Interviewer: The binder covers a patch of a CreA family protein from Pseudomonadota, made up of a helix, neighbouring loops and part of a strand.

The target sequence is: MKRLQIFLVTLGLSILLAGCSDNEVGEVSLGVFTTKDIKLDMLQDPIVTGVSCHIAHVKADLDFADPSDMSIACRQTGPITLAMISAIDKSKDGEIVFKTSKSIFFKSLKVRRIYDSENKTLIYVSYSTKEVQGSHKHSLSTVPLWGNPVWSQVDQLDKQG

The starting minibinder is: SEEEVVRIGTILINRLRRAVRDGDRERAARVYRRITSLLDFVAEEDEEKYIRVMEELARRLGN

Backbone model:
Amino acid sequence: MKRLQIFLVTLGLSILLAGCSDNEVGEVSLGVFTTKDIKLDMLQDPIVTGVSCHIAHVKADLDFADPSDMSIACRQTGPITLAMISAIDKSKDGEIVFKTSKSIFFKSLKVRRIYDSENKTLIYVSYSTKEVQGSHKHSLSTVPLWGNPVWSQVDQLDKQG
Amino acid sequence: SEEEVVRIGTILINRLRRAVRDGDRERAARVYRRITSLLDFVAEEDEEKYIRVMEELARRLGN
């Protein structure tokens, strides 16, 4: 019985890792005289799967220092549970939840989730690790826990902690 | 749900394995604590399995 339970857990764990993703959901052409397109990708938070994010980013090697060449919008698209919030990294740095690269310029694009425990809000920051004109381009979106049962549940966890 | 907890547990165990492979003791410690928090939601019969894997990975890190 214990060996059978171990096999079932191990098998289930392996099945969950065998995923295939296609993140691109659209693009915007910026004209016939440029090689630039805006690419639109959809990414789901792998731990907080009730959150989906859309990221707009520029694929180009001709863009001269556009300060807003990426944007992110995240929405709750499914349940957010106490087990999910218990499992996320709650440090000030949070954790990287998305990496994507479709060119050498996009190797630097990352999305990090940071949990704001005081305001019970998930913060998603899309940012570039490539410095341009002394700055790193970034954008953010937030998903509050308000309106979900978990809102009251995390409050209890914090008080017991 | 039980499926949700198994999915999250799989992700965290694999992150712990990677942190141990990389010798990143601080990252491993953070993931270890996150798995410990998840144990409150794990089915009672599965809890011992998680503890055994976590102890094995901690030994490989040299603790």

How do they meet?

Designer: The binder's first two helices lie against the target's L82 to D89, with further contacts around P46, T49 and E95. All structures and binding effects here are predictions and may be mistaken.

Interviewer: Take E2Y+V53Q, in binder helices 1 and 3. Neither original residue has a steady target contact.

Designer: This is a better predicted binder, and both edits carry forward. The new residues make no steady contact either, and binder R7 stops packing against target T49, so the contacts don't explain the gain.

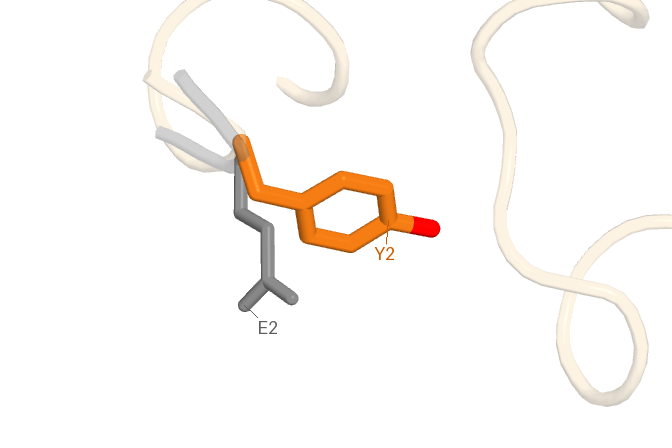
E2Y, with no target residue close enough to draw; close-ups show old side chains in gray, new ones in orange and target residues in blue. Only one of the repeated predictions is pictured each time, with dashes for its possible hydrogen bonds; only those that persist from model to model count as bonds in the text.

Interviewer: What about D40N+F41Y, in helix 2? D40 grazes target Q160, while F41 rests against target L82, A83 and S86.

Designer: Against the best design so far, it is a far poorer predicted binder, with no reliable placement on the target. Tyrosine's hydroxyl may suit that largely nonpolar patch badly, but the edits aren't separated.

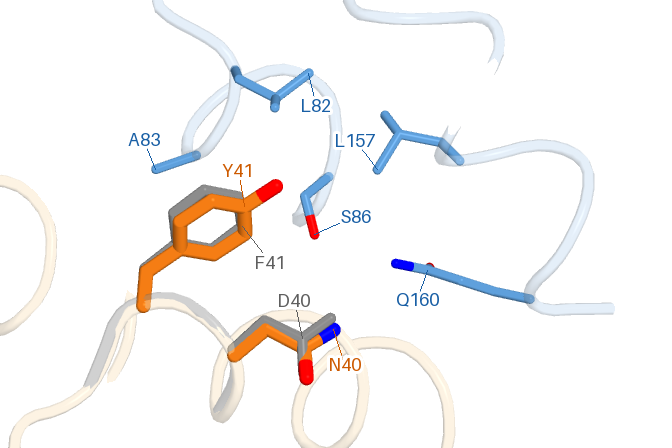
D40N+F41Y laid onto the earlier pose, near target L82, A83, S86 and Q160.

Interviewer: And V6L, at a helix 1 position without steady target contact?

Designer: Predicted binding is essentially unchanged, so V6 stays. The longer leucine finds no lasting partner either.

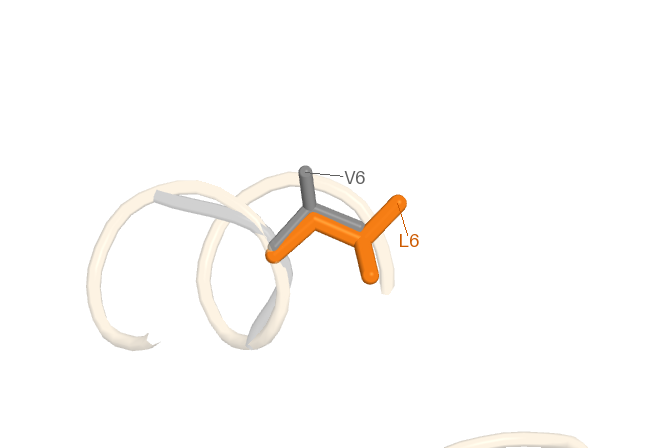
V6L, with no target residue near enough to draw.

Interviewer: F41E+E55R changes the ring on target L82, A83 and S86, plus a helix 3 residue with no regular contact.

Designer: That gives a much poorer predicted binder, whose position is uncertain. Burying a charge against nonpolar side chains is probably costly, though E55R may contribute.

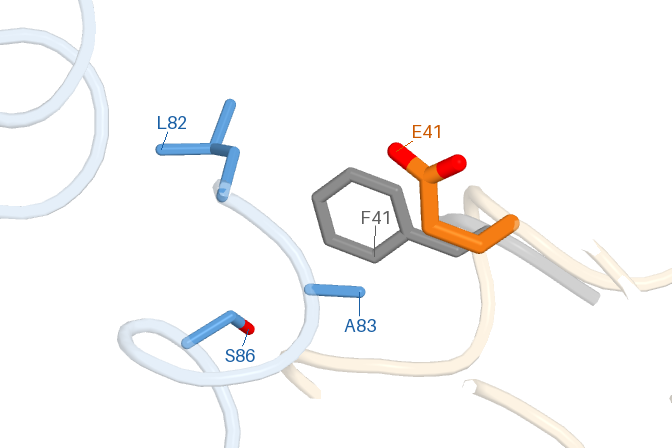
F41E laid onto the earlier pose, beside target L82, A83 and S86.

Interviewer: How about V31Y+F41L? In helix 2, V31 has no steady contact, and F41 has its usual partners.

Designer: It too is a far poorer predicted binder. The pose shifts: Y31 brushes target E95, binder I8 gains target A83, and L41 keeps L82 and A83 but loses S86. Greasiness alone may not replace the ring's shape, although the bulky Y31 could also matter.

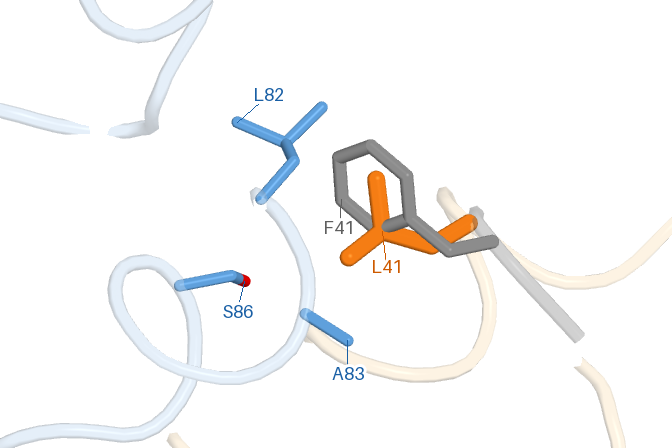
F41L near target L82, A83 and S86, with the old binder laid onto the new pose.

Interviewer: In I8M+R30M, helix 1's I8 starts against target M84, and helix 2's R30 forms a salt bridge with target D89.

Designer: The result is a much poorer predicted binder with no dependable pose. Methionine cannot form that salt bridge and is floppier than isoleucine, so either edit could be responsible.

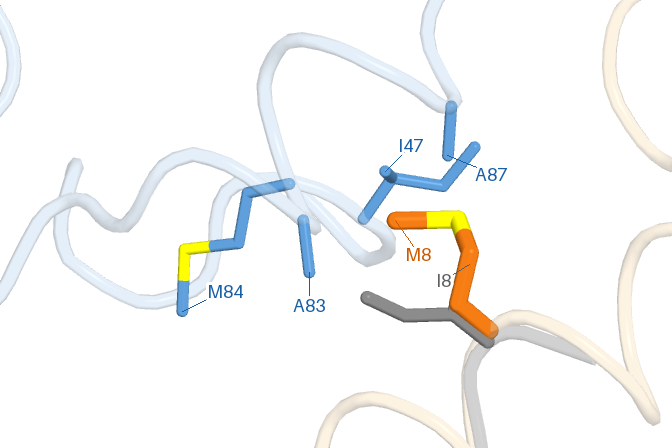
I8M laid onto the earlier pose, near target I47, A83, M84 and A87.

Interviewer: What of R18A+F41Y? R18, in helix 1, sits near the target's similarly positive K99, and F41 is on L82, A83 and S86.

Designer: A far poorer predicted binder emerges. A18 has no steady contact, and Y41 holds L82 and A83 without S86. Removing a repulsion should help, so suspicion falls on the tyrosine, without proof.

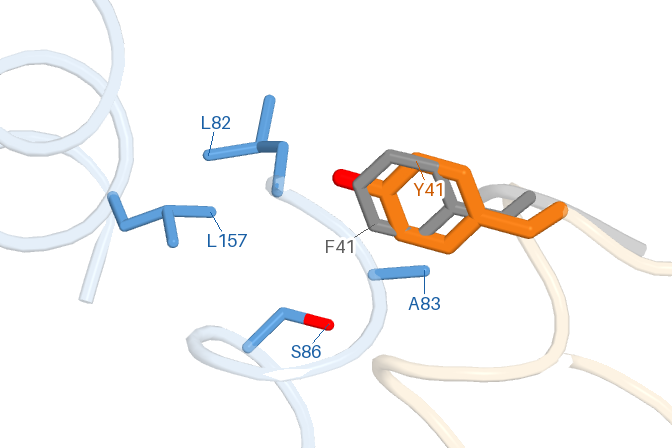
F41Y beside target L82, A83, S86 and L157.

Interviewer: S37L+F41I alters that same ring and its helix 2 neighbour S37, which has a backbone hydrogen bond with target S86.

Designer: This is a poorer predicted binder, though by less than the other F41 designs. The pose moves, L37 meets target Q160, and binder I8 and L38 settle against target A83. I41 retains L82 and A83 but misses S86. The added packing may partly offset losing the ring.

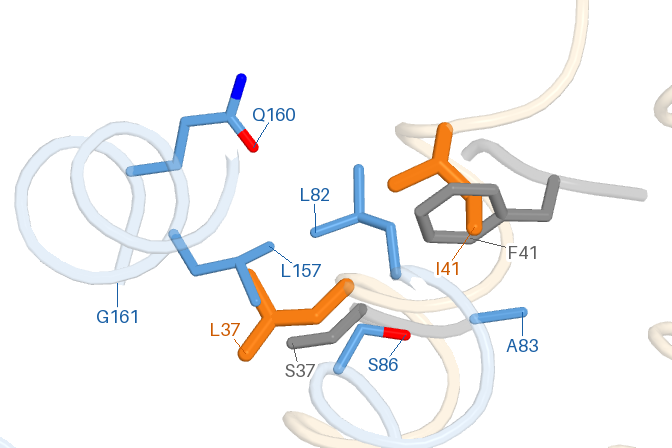
S37L+F41I near target L82, A83, S86 and Q160.

Interviewer: What does I51T do? That helix 3 isoleucine has no consistent target contact.

Designer: It is about as good a predicted binder, and I51 remains. Threonine also stays out of the interface, which may explain the indifference.

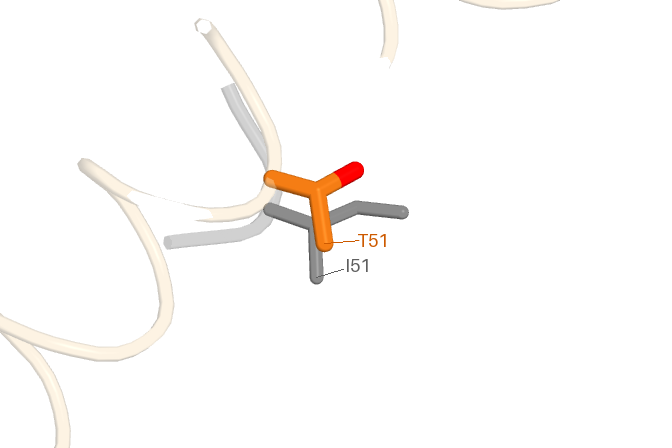
I51T, with no target residue within drawing range.

Interviewer: And D40T alone, where the aspartate just skims target Q160?

Designer: It makes a poorer predicted binder. T40 has no steady contact. So faint a touch hardly explains the drop; the lost charge or threonine's awkward fit in helices might matter.

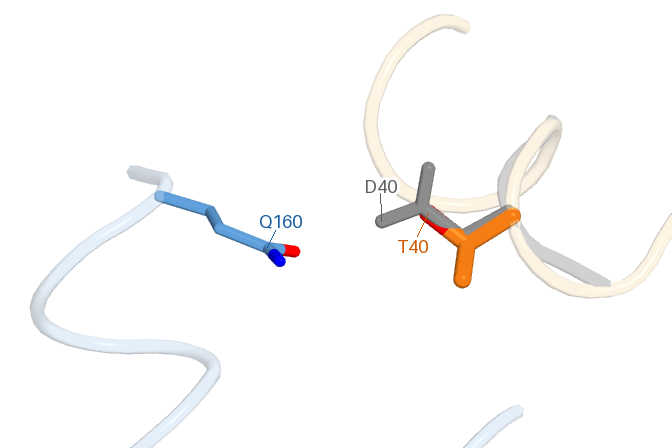
D40T beside target Q160.

Interviewer: E4Q+R15E edits helix 1. By now E4 only grazes target T49 and M84, while R15 makes a salt bridge with target E95.

Designer: The pair yields a far poorer predicted binder that cannot be placed with confidence. Putting a negative charge opposite E95 is the likelier cause, though E4Q isn't cleared.

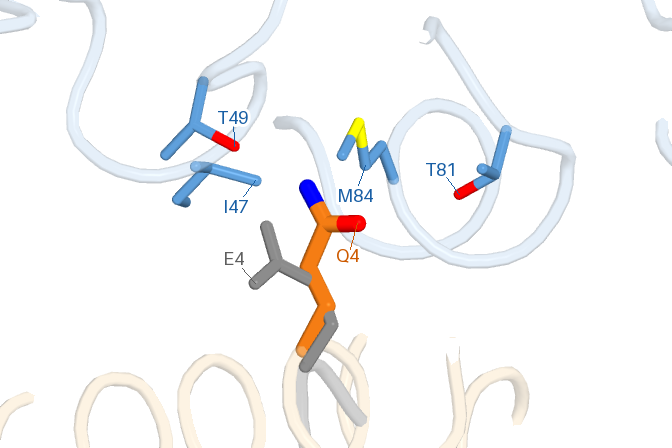
E4Q laid onto the earlier pose, near target I47, T49, T81 and M84.

Interviewer: Consider R34H+S37D, in helix 2. R34 hydrogen-bonds to the backbone of target A87, lies against I88 and D89, and pairs with E95. S37 has its bond with target S86.

Designer: This is a much poorer predicted binder, lacking a trustworthy pose. Histidine has neither arginine's reach nor its dependable charge, and aspartate adds negative charge near an acidic patch. Both plausibly hurt.

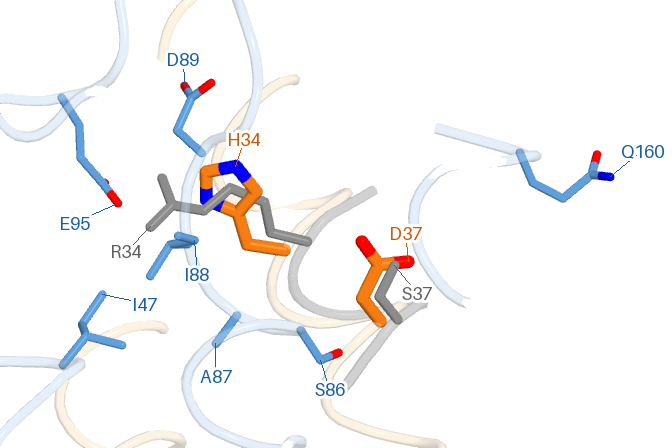
R34H+S37D near target S86, A87, I88, D89 and E95.

Interviewer: R15K+R18H changes the partner of target E95 and the arginine near target K99.

Designer: That is a better predicted binder and becomes the best design so far. K15 preserves the salt bridge, while H18 has no steady contact. Easing repulsion from K99 while keeping the attraction may explain it, but neither edit can take sole credit.

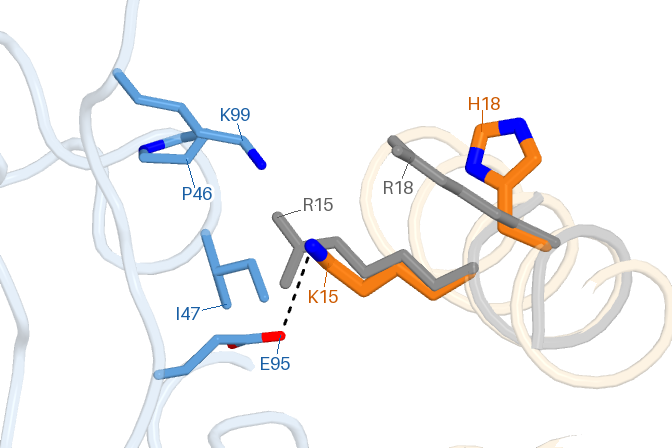
R15K+R18H near target P46, I47, E95 and K99.

Interviewer: What about binder edit E47K, in helix 3, where the glutamate has no lasting target contact?

Designer: It produces a better predicted binder, so it is kept. Lysine makes no steady contact either, leaving the gain unexplained by the interface.

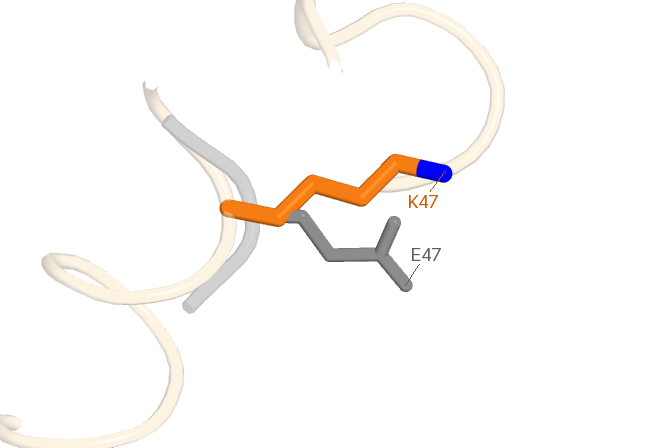
E47K, with no target residue close enough to show.

Interviewer: And K15A, replacing the lysine that pairs with target E95?

Designer: The design is a poorer predicted binder. Alanine has no steady contact, and this lone edit suggests the salt bridge is worth having.

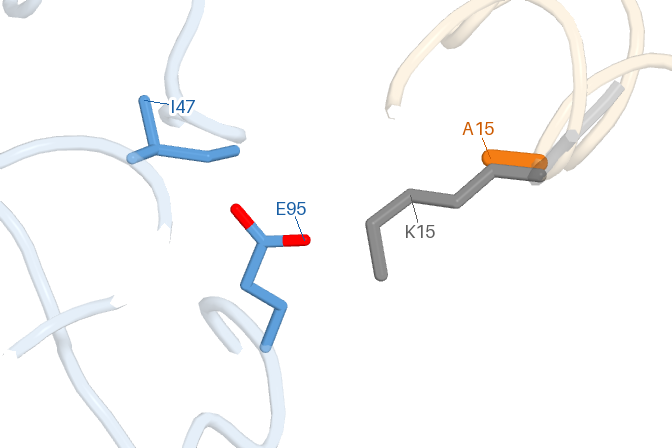
K15A near target I47 and E95.

Interviewer: K15E+L38A changes that same lysine and helix 2's L38, which lightly touches target A83 and A87.

Designer: It comes out a far poorer predicted binder. Neither new residue holds a contact, though binder E4 now packs against target M84. Both designs with E15 fare badly, consistent with repulsion from E95, but shrinking L38 may add to the loss.

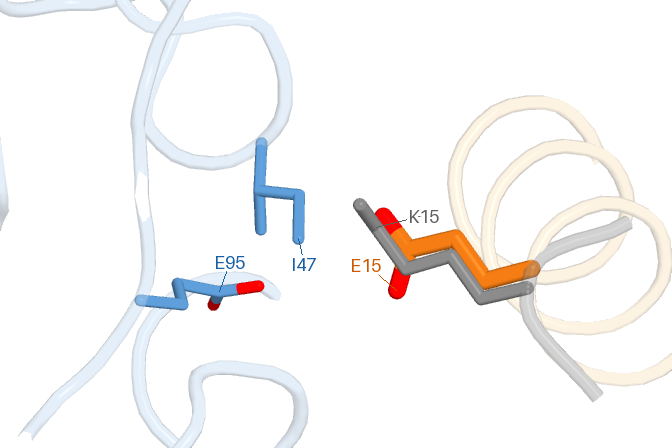
K15E near target I47 and E95.

Interviewer: Which design is best overall?

Designer: The one carrying E2Y+R15K+R18H+E47K+V53Q, a far better predicted binder than the start, with a confidently modelled interface.

Its sequence is: SYEEVVRIGTILINKLRHAVRDGDRERAARVYRRITSLLDFVAEEDKEKYIRQMEELARRLGN

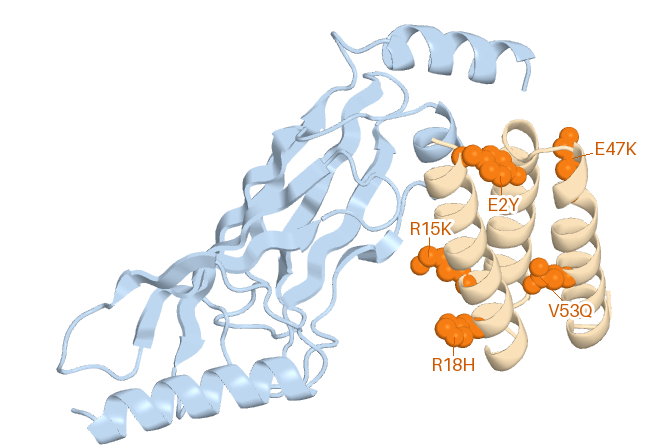
The final complex, with the target pale blue, the binder pale orange and side chains differing from the start as orange spheres.

Interviewer: What does this target want from a binder?

Designer: The predictions favor nonpolar packing beside positive charges. Binder F41 covers target L82, A83 and S86, and every design replacing it does worse, although each includes another edit. Binder I8, I11 and L12 supply aliphatic side chains against target M84, I47 and A87, respectively.

Long, positive side chains serve the acidic patch: binder K15 and R34 pair with target E95, and R30 with target D89. Binder R34 and R7 also hydrogen-bond to the target's backbone at A87 and P46.

The predictions favor keeping binder D40 and, more tentatively, S37, and avoiding acidic residues at binder positions 15 and 41 or a strong positive charge near target K99.